The target is a bacterial GPW/gp25 family protein.

Target sequence: MLFAADADDIRQAILLILQTAPGERVMLPGFGCRINELVFAAGNAATRSLAELYVKQALDRWEPRIQLLAVNTTIAPALPQCLQIAVDYLIRDRNRPDNLVYPFYLK

Starting nanobody, numbered sequentially along the chain: QVQLVESGGGLVQPGGSLRLSCAASRSLSSFLAMGWYRQAPGKERESVASHTRAGWIYYADSVKGRFTISRDNAKNTVYLQMNSLKPEDTAVYYCTTIDRATREISWGQGTQVTVSS

Computed backbone of the complex, before any changes:
């Protein structure tokens, strides 16, 4: 079945968007996610809310194959420098919910 | 298992209004999202509106400004207010939910909306 390949392509595209800072792609300077602006921020509620906003803005703009359902952040006690960003989304063409966790490290 | 009971469909003239309701058998807090799809004869099913647990609301371009999704948590009910109805809005409308824990989609039986003079 091609559904698994489509889902994998979408997951890779999401990760690429989240890992790319705006301005990194010369030919497409708006592409990416502003989350790297938070690399030196404190791991508090304001930072988590801003991370969630930046992720939503990036994925809404750059991944039209999905509808975002939720973006939630947590900090595991064992990894206080790591913001665990859980993304829940619906793959529109398949009406298929999916999810991923993107670890974002604060300095 | 969730049960979804739609109501409010019917025959209406162009320019008219209808309000669809969907009563869920569980608390709305148990869903990642709830919303409405529709399927017109000879067409694929399409998303009309959705309301996520986070409070994000999405509309199809064809219904923006005319349709409003809302919910009443006390009644476990999701609504679709449809104003300025057009013949192209004629379809079976389905209530949908996405389970927060399992991420499974549930569908209602559908309610017919017919916009005709």
């Amino acid at each position: 079945m091609l559904f698994a390949a489509d889902a994998d392509d979408i997951r890779q595209a999401i990760l690429l968007i989240l890992q790319t800072a705006p301005g990194e792609r010369v030919m497409l300077p708006g592409f990416g996610c502003r989350i790297n602006e938070l690399v030196f921020a404190a791991g508090n509620a304001a930072t988590r809310s801003l991370a969630e906003l930046y992720v939503k803005q990036a994925l809404d703009r750059w991944e039209p194959r999905i509808q975002l359902l939720a973006v939630n952040t947590t900090i595991a006690p064992a990894l206080p420098q790591c913001l665990q960003i859980a993304v829940d989304y619906l793959i529109r063409d398949r009406n298929r919910p999916d999810n991923l966790v993107y670890p974002f490290y604060l300095k | 298992q969730v049960q979804l009971v739609e109501s409010g469909g019917g025959l209406v003239q162009p320019g008219g209004s209808l309000r669809l309701s969907c009563a869920a058998s569980r608390s709305l807090s148990s869903f990642l999202a709830m919303g409405w799809y529709r399927q017109a004869p000879g067409k694929e099913r399409e998303s009309v509106a959705s309301h996520t647990r986070a409070g994000w609301i999405y509309y199809a371009d064809s219904v923006k400004g005319r349709f409003t999704i809302s919910r009443d948590n006390a009644k476990n009910t999701v609504y679709l207010q449809m104003n300025s109805l057009k013949p192209e809005d004629t379809a079976v409308y389905y209530c949908t939910t996405i389970d927060r824990a399992t991420r499974e989609i549930s569908w209602g039986q559908g309610t017919q909306v017919t916009v005709s003079s």

Every structure and outcome here is a computer prediction, and none comes from an experiment.

## Step 1: L32K, A54R, R103S

In the binder, L32 (CDR1) rests against target D88, A54 (CDR2) has no steady partner, and R103 (CDR3) forms a salt bridge with target D88 while touching target N99. The triple mutant ranks far worse than the starting design, which remains the current lead. No reliable binding pose emerges. Losing the salt bridge may matter, but the mutations cannot be judged separately.

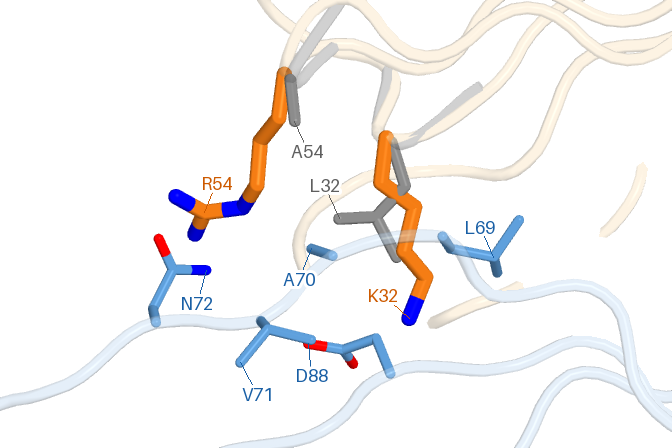
A54R and L32K overlaid on the earlier pose near target L69, A70 and D88, with old side chains gray, new ones orange and target residues blue. Dashes in these pictures mark polar contacts in a single prediction; the text counts only contacts that most of the models share.

## Step 2: R53K, I105M

Binder R53 in CDR2 makes no lasting contact, while I105 in CDR3 lies against target P97. The variant ranks better, and both mutations enter the current lead. K53 also lacks a steady partner, and M105 touches target N95 in place of P97. The longer, flexible methionine may fit this surface better, though neither mutation is tested alone.

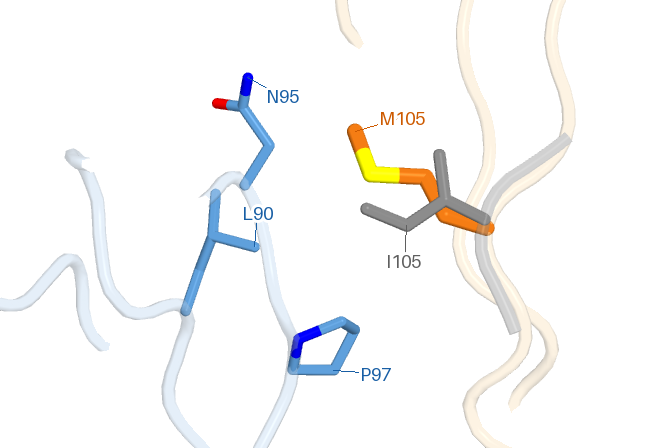
I105M beside target L90, N95 and P97.

## Step 3: S50K, T52S, Y58D

In CDR2, S50 hydrogen-bonds to target Q67, T52 touches target L69, and Y58 lies on target Q67 while hydrogen-bonding to the backbone of target L68. Together the mutations are predicted to diminish binding sharply, and they are dropped. The binder can no longer be placed with confidence, plausibly because the hydrogen bonds along this target strand are disrupted.

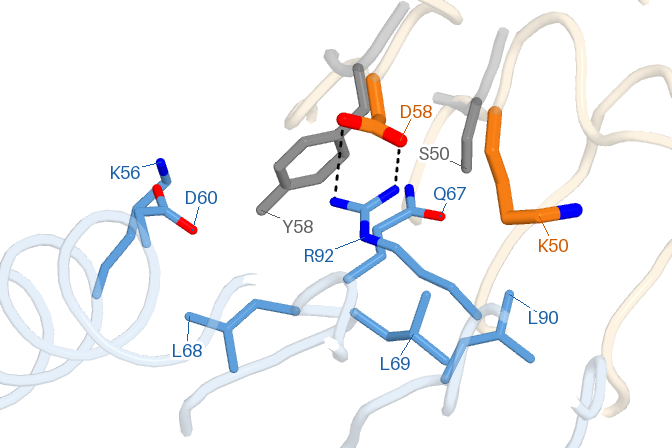
Y58D and S50K near target Q67, L68 and R92.

## Step 4: R103L

Leucine replaces the CDR3 arginine that pairs with target D88 and touches target N99. This variant scores far below the current lead and yields no dependable pose. Leucine offers neither the charge nor the reach of arginine, which suggests that the salt bridge helps anchor the binder.

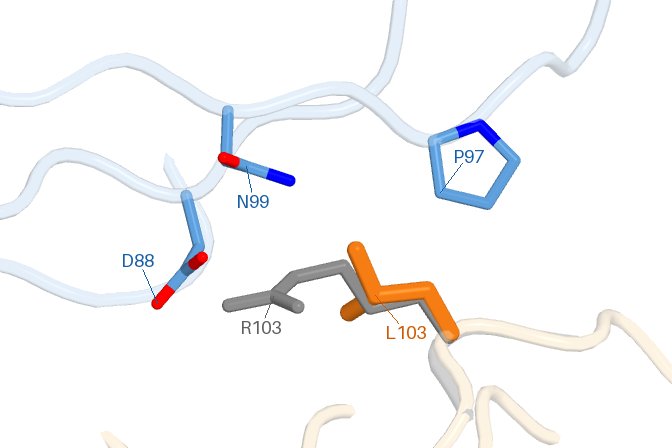
R103L with target D88, P97 and N99.

## Step 5: L32R

The CDR1 leucine lying against target D88 becomes arginine. The mutant is predicted to bind much more weakly and is set aside. Although arginine could in principle pair with the aspartate, no convincing complex forms. Binder R103 already serves that role, so another long, positive side chain may crowd or repel it.

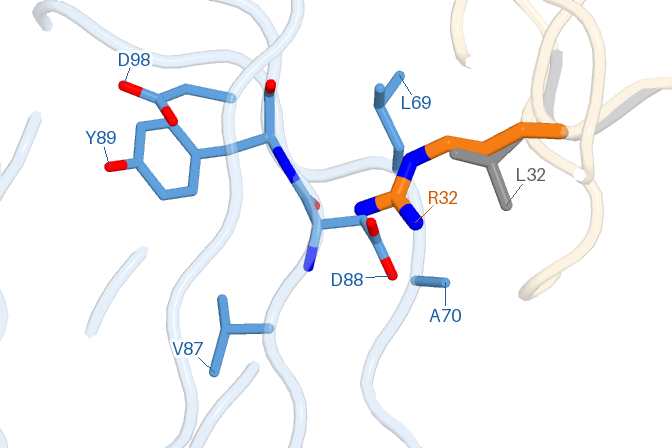
L32R superimposed on the earlier pose, near target L69, A70 and D88.

## Step 6: T52V

Binder T52 in CDR2 touches target L69, and valine keeps its shape while exchanging the hydroxyl for a methyl. The variant ranks far lower than the current lead, with no trustworthy pose. Such a large effect at nearly constant size points to a role for the hydroxyl, although the current lead's contacts show no hydrogen bond from it.

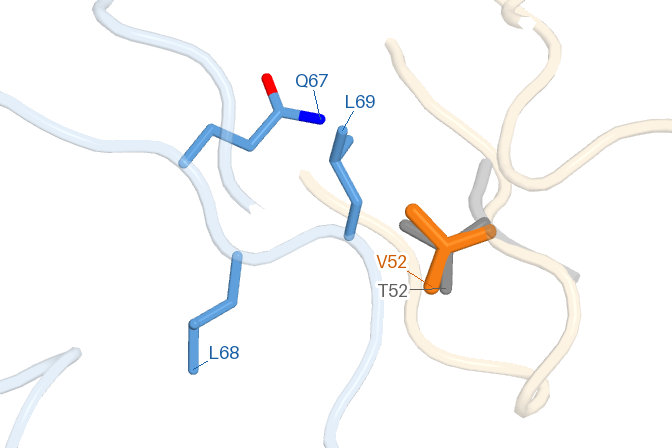
T52V next to target Q67, L68 and L69.

## Step 7: L32R, T52I, I98Y

Binder L32 contacts target D88, T52 contacts target L69, and I98 in CDR3 sits against target L69 and P97. The combination ranks far worse and is discarded. Its placement on the target is uncertain. L32R is already damaging alone, so this step says little about the other mutations.

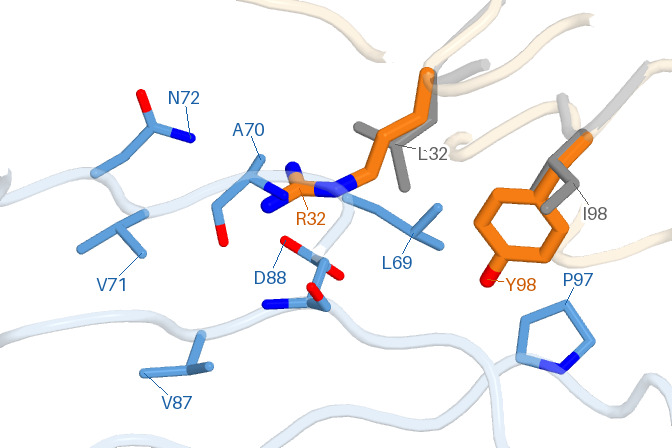
I98Y and L32R mapped onto the earlier pose, with target L69, D88 and P97.

## Step 8: L32F, W56G, Y58H

Binder L32 touches target D88. In CDR2, W56 spreads over target K56 and the stretch from L68 to V71, while Y58 engages target Q67 and L68. Predicted binding is far weaker, so the current lead stands. No clear pose is found. Shrinking both CDR2 aromatics probably removes useful surface, but the bulkier residue at 32 could also be responsible.

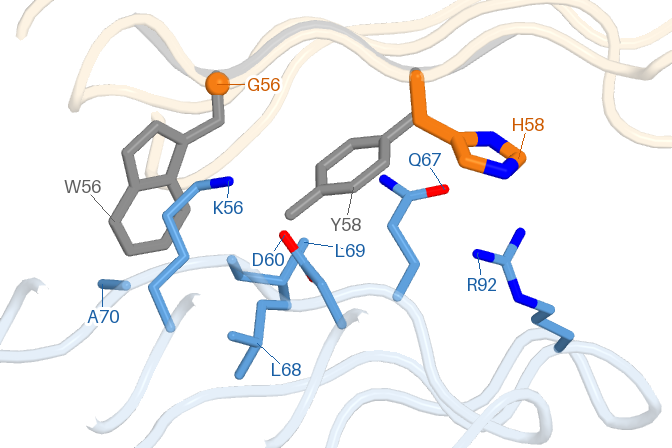
W56G and Y58H on the earlier pose, near target K56, D60, Q67 and L68.

## Step 9: L32W, S50K

Larger side chains replace binder L32, which rests on target D88, and S50, which hydrogen-bonds to target Q67. The pair scores far below the current lead and gives no reliable arrangement. Either residue may be too large for its site, and lysine is unlikely to reproduce the short reach of serine's hydrogen bond.

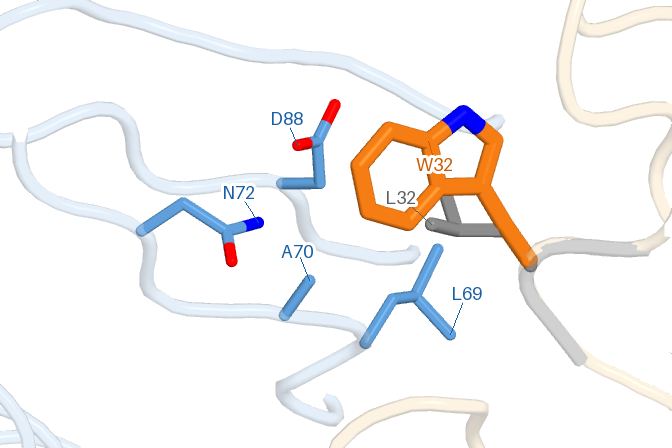
L32W overlaid on the earlier pose beside target L69, A70, N72 and D88.

## Step 10: L32K, W56F

Binder L32, next to target D88, becomes lysine, and W56, which covers target K56 and L68 to V71, takes a smaller ring. These mutations are predicted to diminish binding greatly and are not kept. The complex is too uncertain to read. A positive charge at 32 is a reasonable suspect after L32R, leaving the effect of W56F unknown.

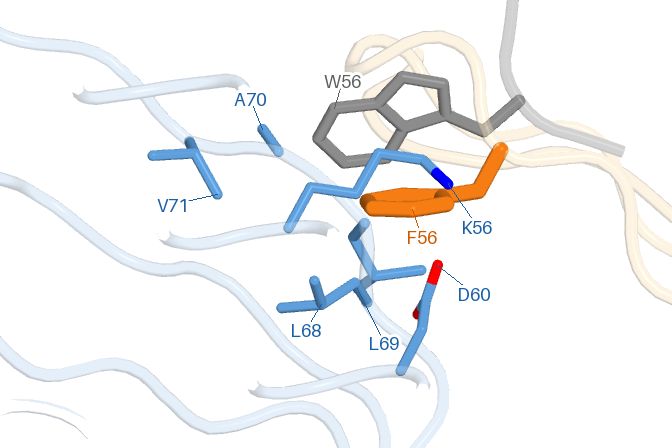
W56F placed on the earlier pose, with target K56, D60 and L68 to V71.

## Step 11: L32T, I98T, R103N

Small polar residues replace binder L32 (on target D88), I98 (on target L69 and P97) and R103 (on target D88 and N99). The result ranks far lower than the current lead and has no well-defined pose. Nonpolar packing and the salt bridge are probably lost together, with no way to apportion the cost.

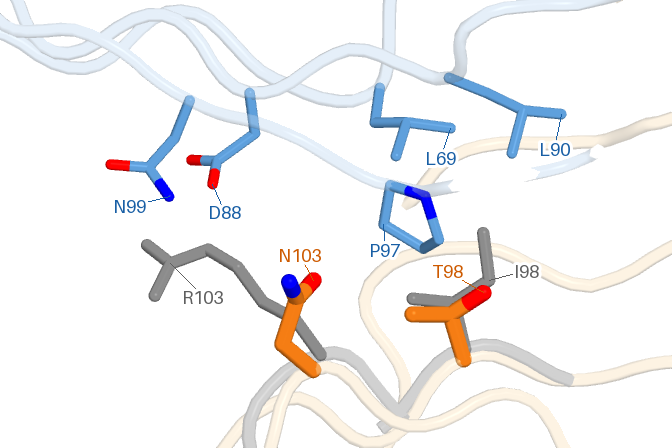
R103N and I98T superimposed on the earlier pose, near target L69, D88, P97 and N99.

## Step 12: T52H

Histidine takes the place of the CDR2 threonine that touches target L69. The mutant is predicted to bind far more weakly than the current lead, and it cannot be positioned reliably. Histidine can form hydrogen bonds, but its ring may not fit. Taken with T52V, this suggests a site that needs both small size and polarity.

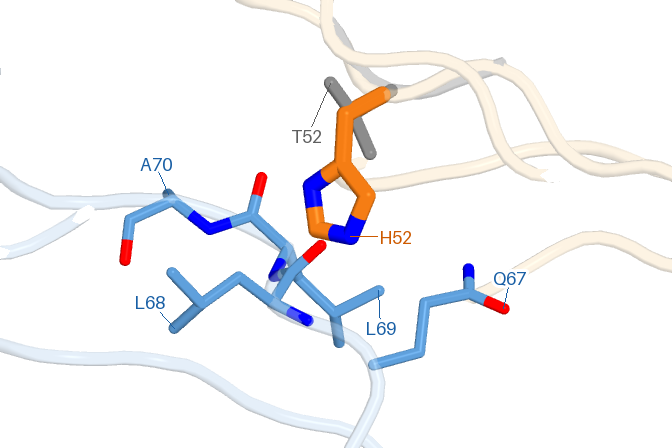
T52H on the earlier pose, alongside target Q67 to A70.

## Step 13: D99P

Binder D99 lies in CDR3 and has no steady contact with the target. Proline here is predicted to boost binding and joins the current lead.

P99 has no steady contact either, but CDR2 shifts. Binder T52 now touches target L68 and hydrogen-bonds to its backbone, and binder K53 forms a backbone-to-backbone hydrogen bond with target L69. Binder W56 gives up target L69 and A70. Proline may stiffen CDR3, or removing a negative charge may help, though the contacts do not explain how the effect reaches CDR2.

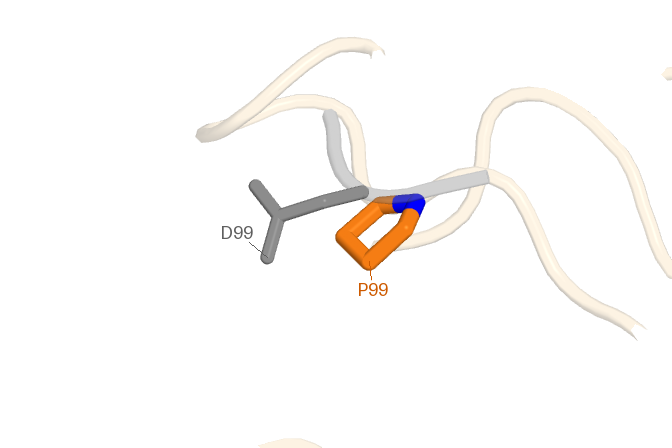
D99P, with no target residue near enough to be drawn.

## Step 14: L32I, T52V, A54V

In the current lead, L32 touches target L69 and D88, and T52 lies against target L68 and L69, hydrogen-bonding to the former's backbone. Binder A54 touches target L68 and uses its own backbone to bond with target K56 and the backbone of target L69. The triple mutant ranks far worse and is dropped. No credible pose remains. All the new side chains are nonpolar and branch close to the backbone, which may suit this close approach poorly, and T52V alone could account for much of the loss.

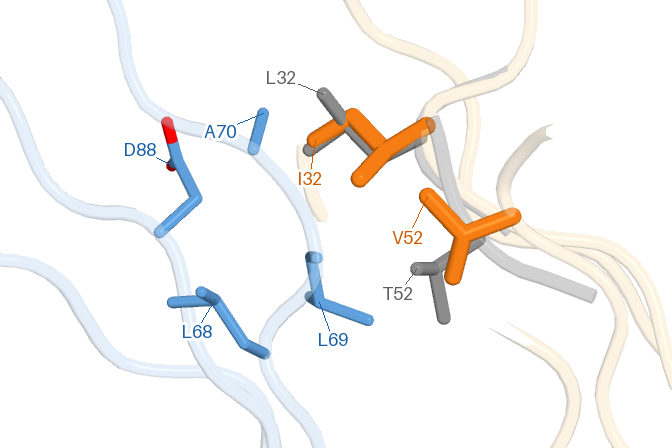
T52V and L32I overlaid on the earlier pose, near target L68, L69, A70 and D88.

## Step 15: T52V

Valine is tried alone again, now that binder T52 hydrogen-bonds to the backbone of target L68 and touches target L68 and L69. It scores far below the current lead.

V52 keeps only the contact with target L69. Binder K53 loses its backbone bond to that leucine, and binder A54 loses its bond to target K56 and its contact with target L68, while binder W56 regains target L69. The threonine hydroxyl thus seems to help hold the surrounding loop against the target strand.

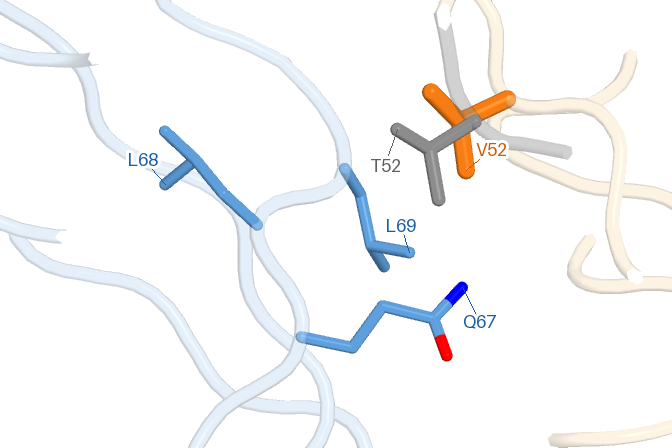
T52V with target Q67, L68 and L69.

## Step 16: L28M, W56R, M105F

Binder L28 in CDR1 has no steady partner, W56 lies against target K56, D60 and L68, and M105 touches target N95 and P97. The variant ranks higher, and all three mutations are carried forward.

R56 still touches target K56, leaves target L68 and forms a salt bridge with D60 on the target helix. F105 keeps target N95 and P97 and also reaches L90. Binder A54 gains contact with target L69, while M28 remains without a steady partner. The charge pair and the broader nonpolar packing are both plausible causes, but neither is isolated.

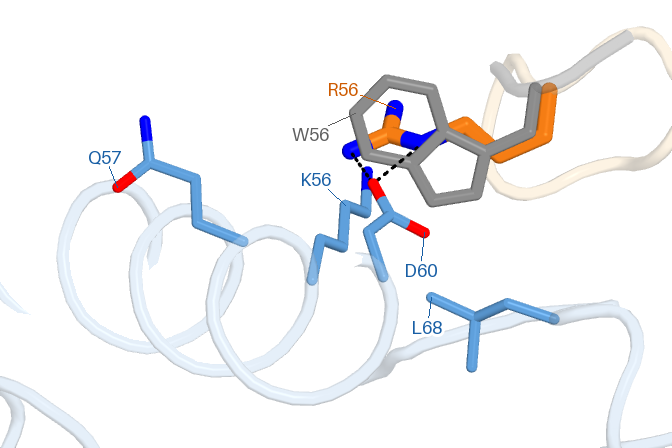
W56R beside target K56, Q57, D60 and L68.

## Step 17: L32F, S50T

Binder L32 sits against target L69 and D88, and S50 hydrogen-bonds to target Q67. With both enlarged, the variant is predicted to bind much more weakly than the current lead. Its pose is unresolved. Threonine keeps a hydroxyl, so crowding by its extra methyl or by the phenyl ring at 32 is a possible explanation.

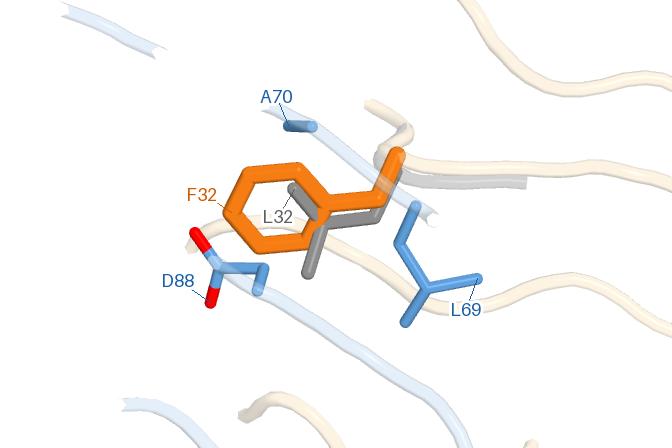
L32F mapped onto the earlier pose, near target L69, A70 and D88.

## Step 18: L32T

A smaller, polar threonine replaces the CDR1 leucine that contacts target L69 and D88. The mutant ranks far worse, and leucine stays. No dependable pose is found. Threonine probably cannot supply the same nonpolar packing, and together with L32R this suggests that both the size and the hydrophobicity of leucine matter.

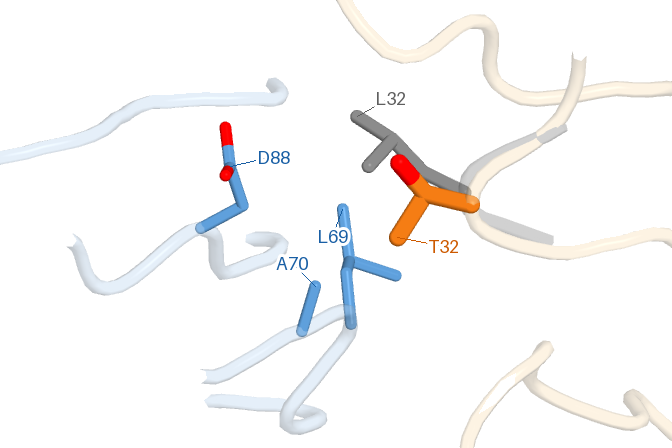
L32T superimposed on the earlier pose, with target L69, A70 and D88.

## The resulting design

The best design is the one from step 16, carrying L28M, R53K, W56R, D99P and I105F, the last by way of methionine. It ranks far better than the starting nanobody, and its interface is predicted with confidence.

Final sequence: QVQLVESGGGLVQPGGSLRLSCAASRSMSSFLAMGWYRQAPGKERESVASHTKAGRIYYADSVKGRFTISRDNAKNTVYLQMNSLKPEDTAVYYCTTIPRATREFSWGQGTQVTVSS

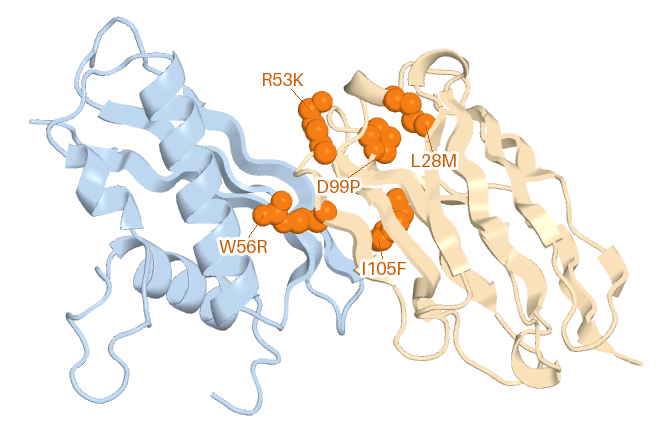
The whole final complex, with the target pale blue, the binder pale orange and side chains that differ from the start as orange spheres.

## What this target wants from a binder

The predictions favor a CDR2 that lies closely along the target strand from Q67 to A70. Binder S50 hydrogen-bonds to target Q67, T52 and Y58 bond to the backbone of target L68, and the backbones of K53 and A54 pair with that of target L69. Position 52 appears to need a small side chain with a hydroxyl, since valine and histidine each rank far lower alone. Binder S50, A54 and Y58 change only in combinations, so the case for keeping them is less direct.

Around target D88, the favored binder residues are arginine at 103 for the salt bridge and leucine at 32 for packing. Binder I98 adds nonpolar contact with target L69 and P97, and framework Y37, never mutated, hydrogen-bonds to target N95.

The best-ranked design also has arginine at 56 facing target D60 and an aromatic ring at 105 over target L90, N95 and P97, although these arrive together with L28M. Proline at binder 99 is favored in its own right, despite having no steady target contact.

The predictions argue against removing the charge at binder 103, making 52 nonpolar or bulky, or replacing leucine 32. Every variant with a charged, polar, aromatic or differently branched residue at 32 ranks far lower, though only arginine and threonine are tested there alone.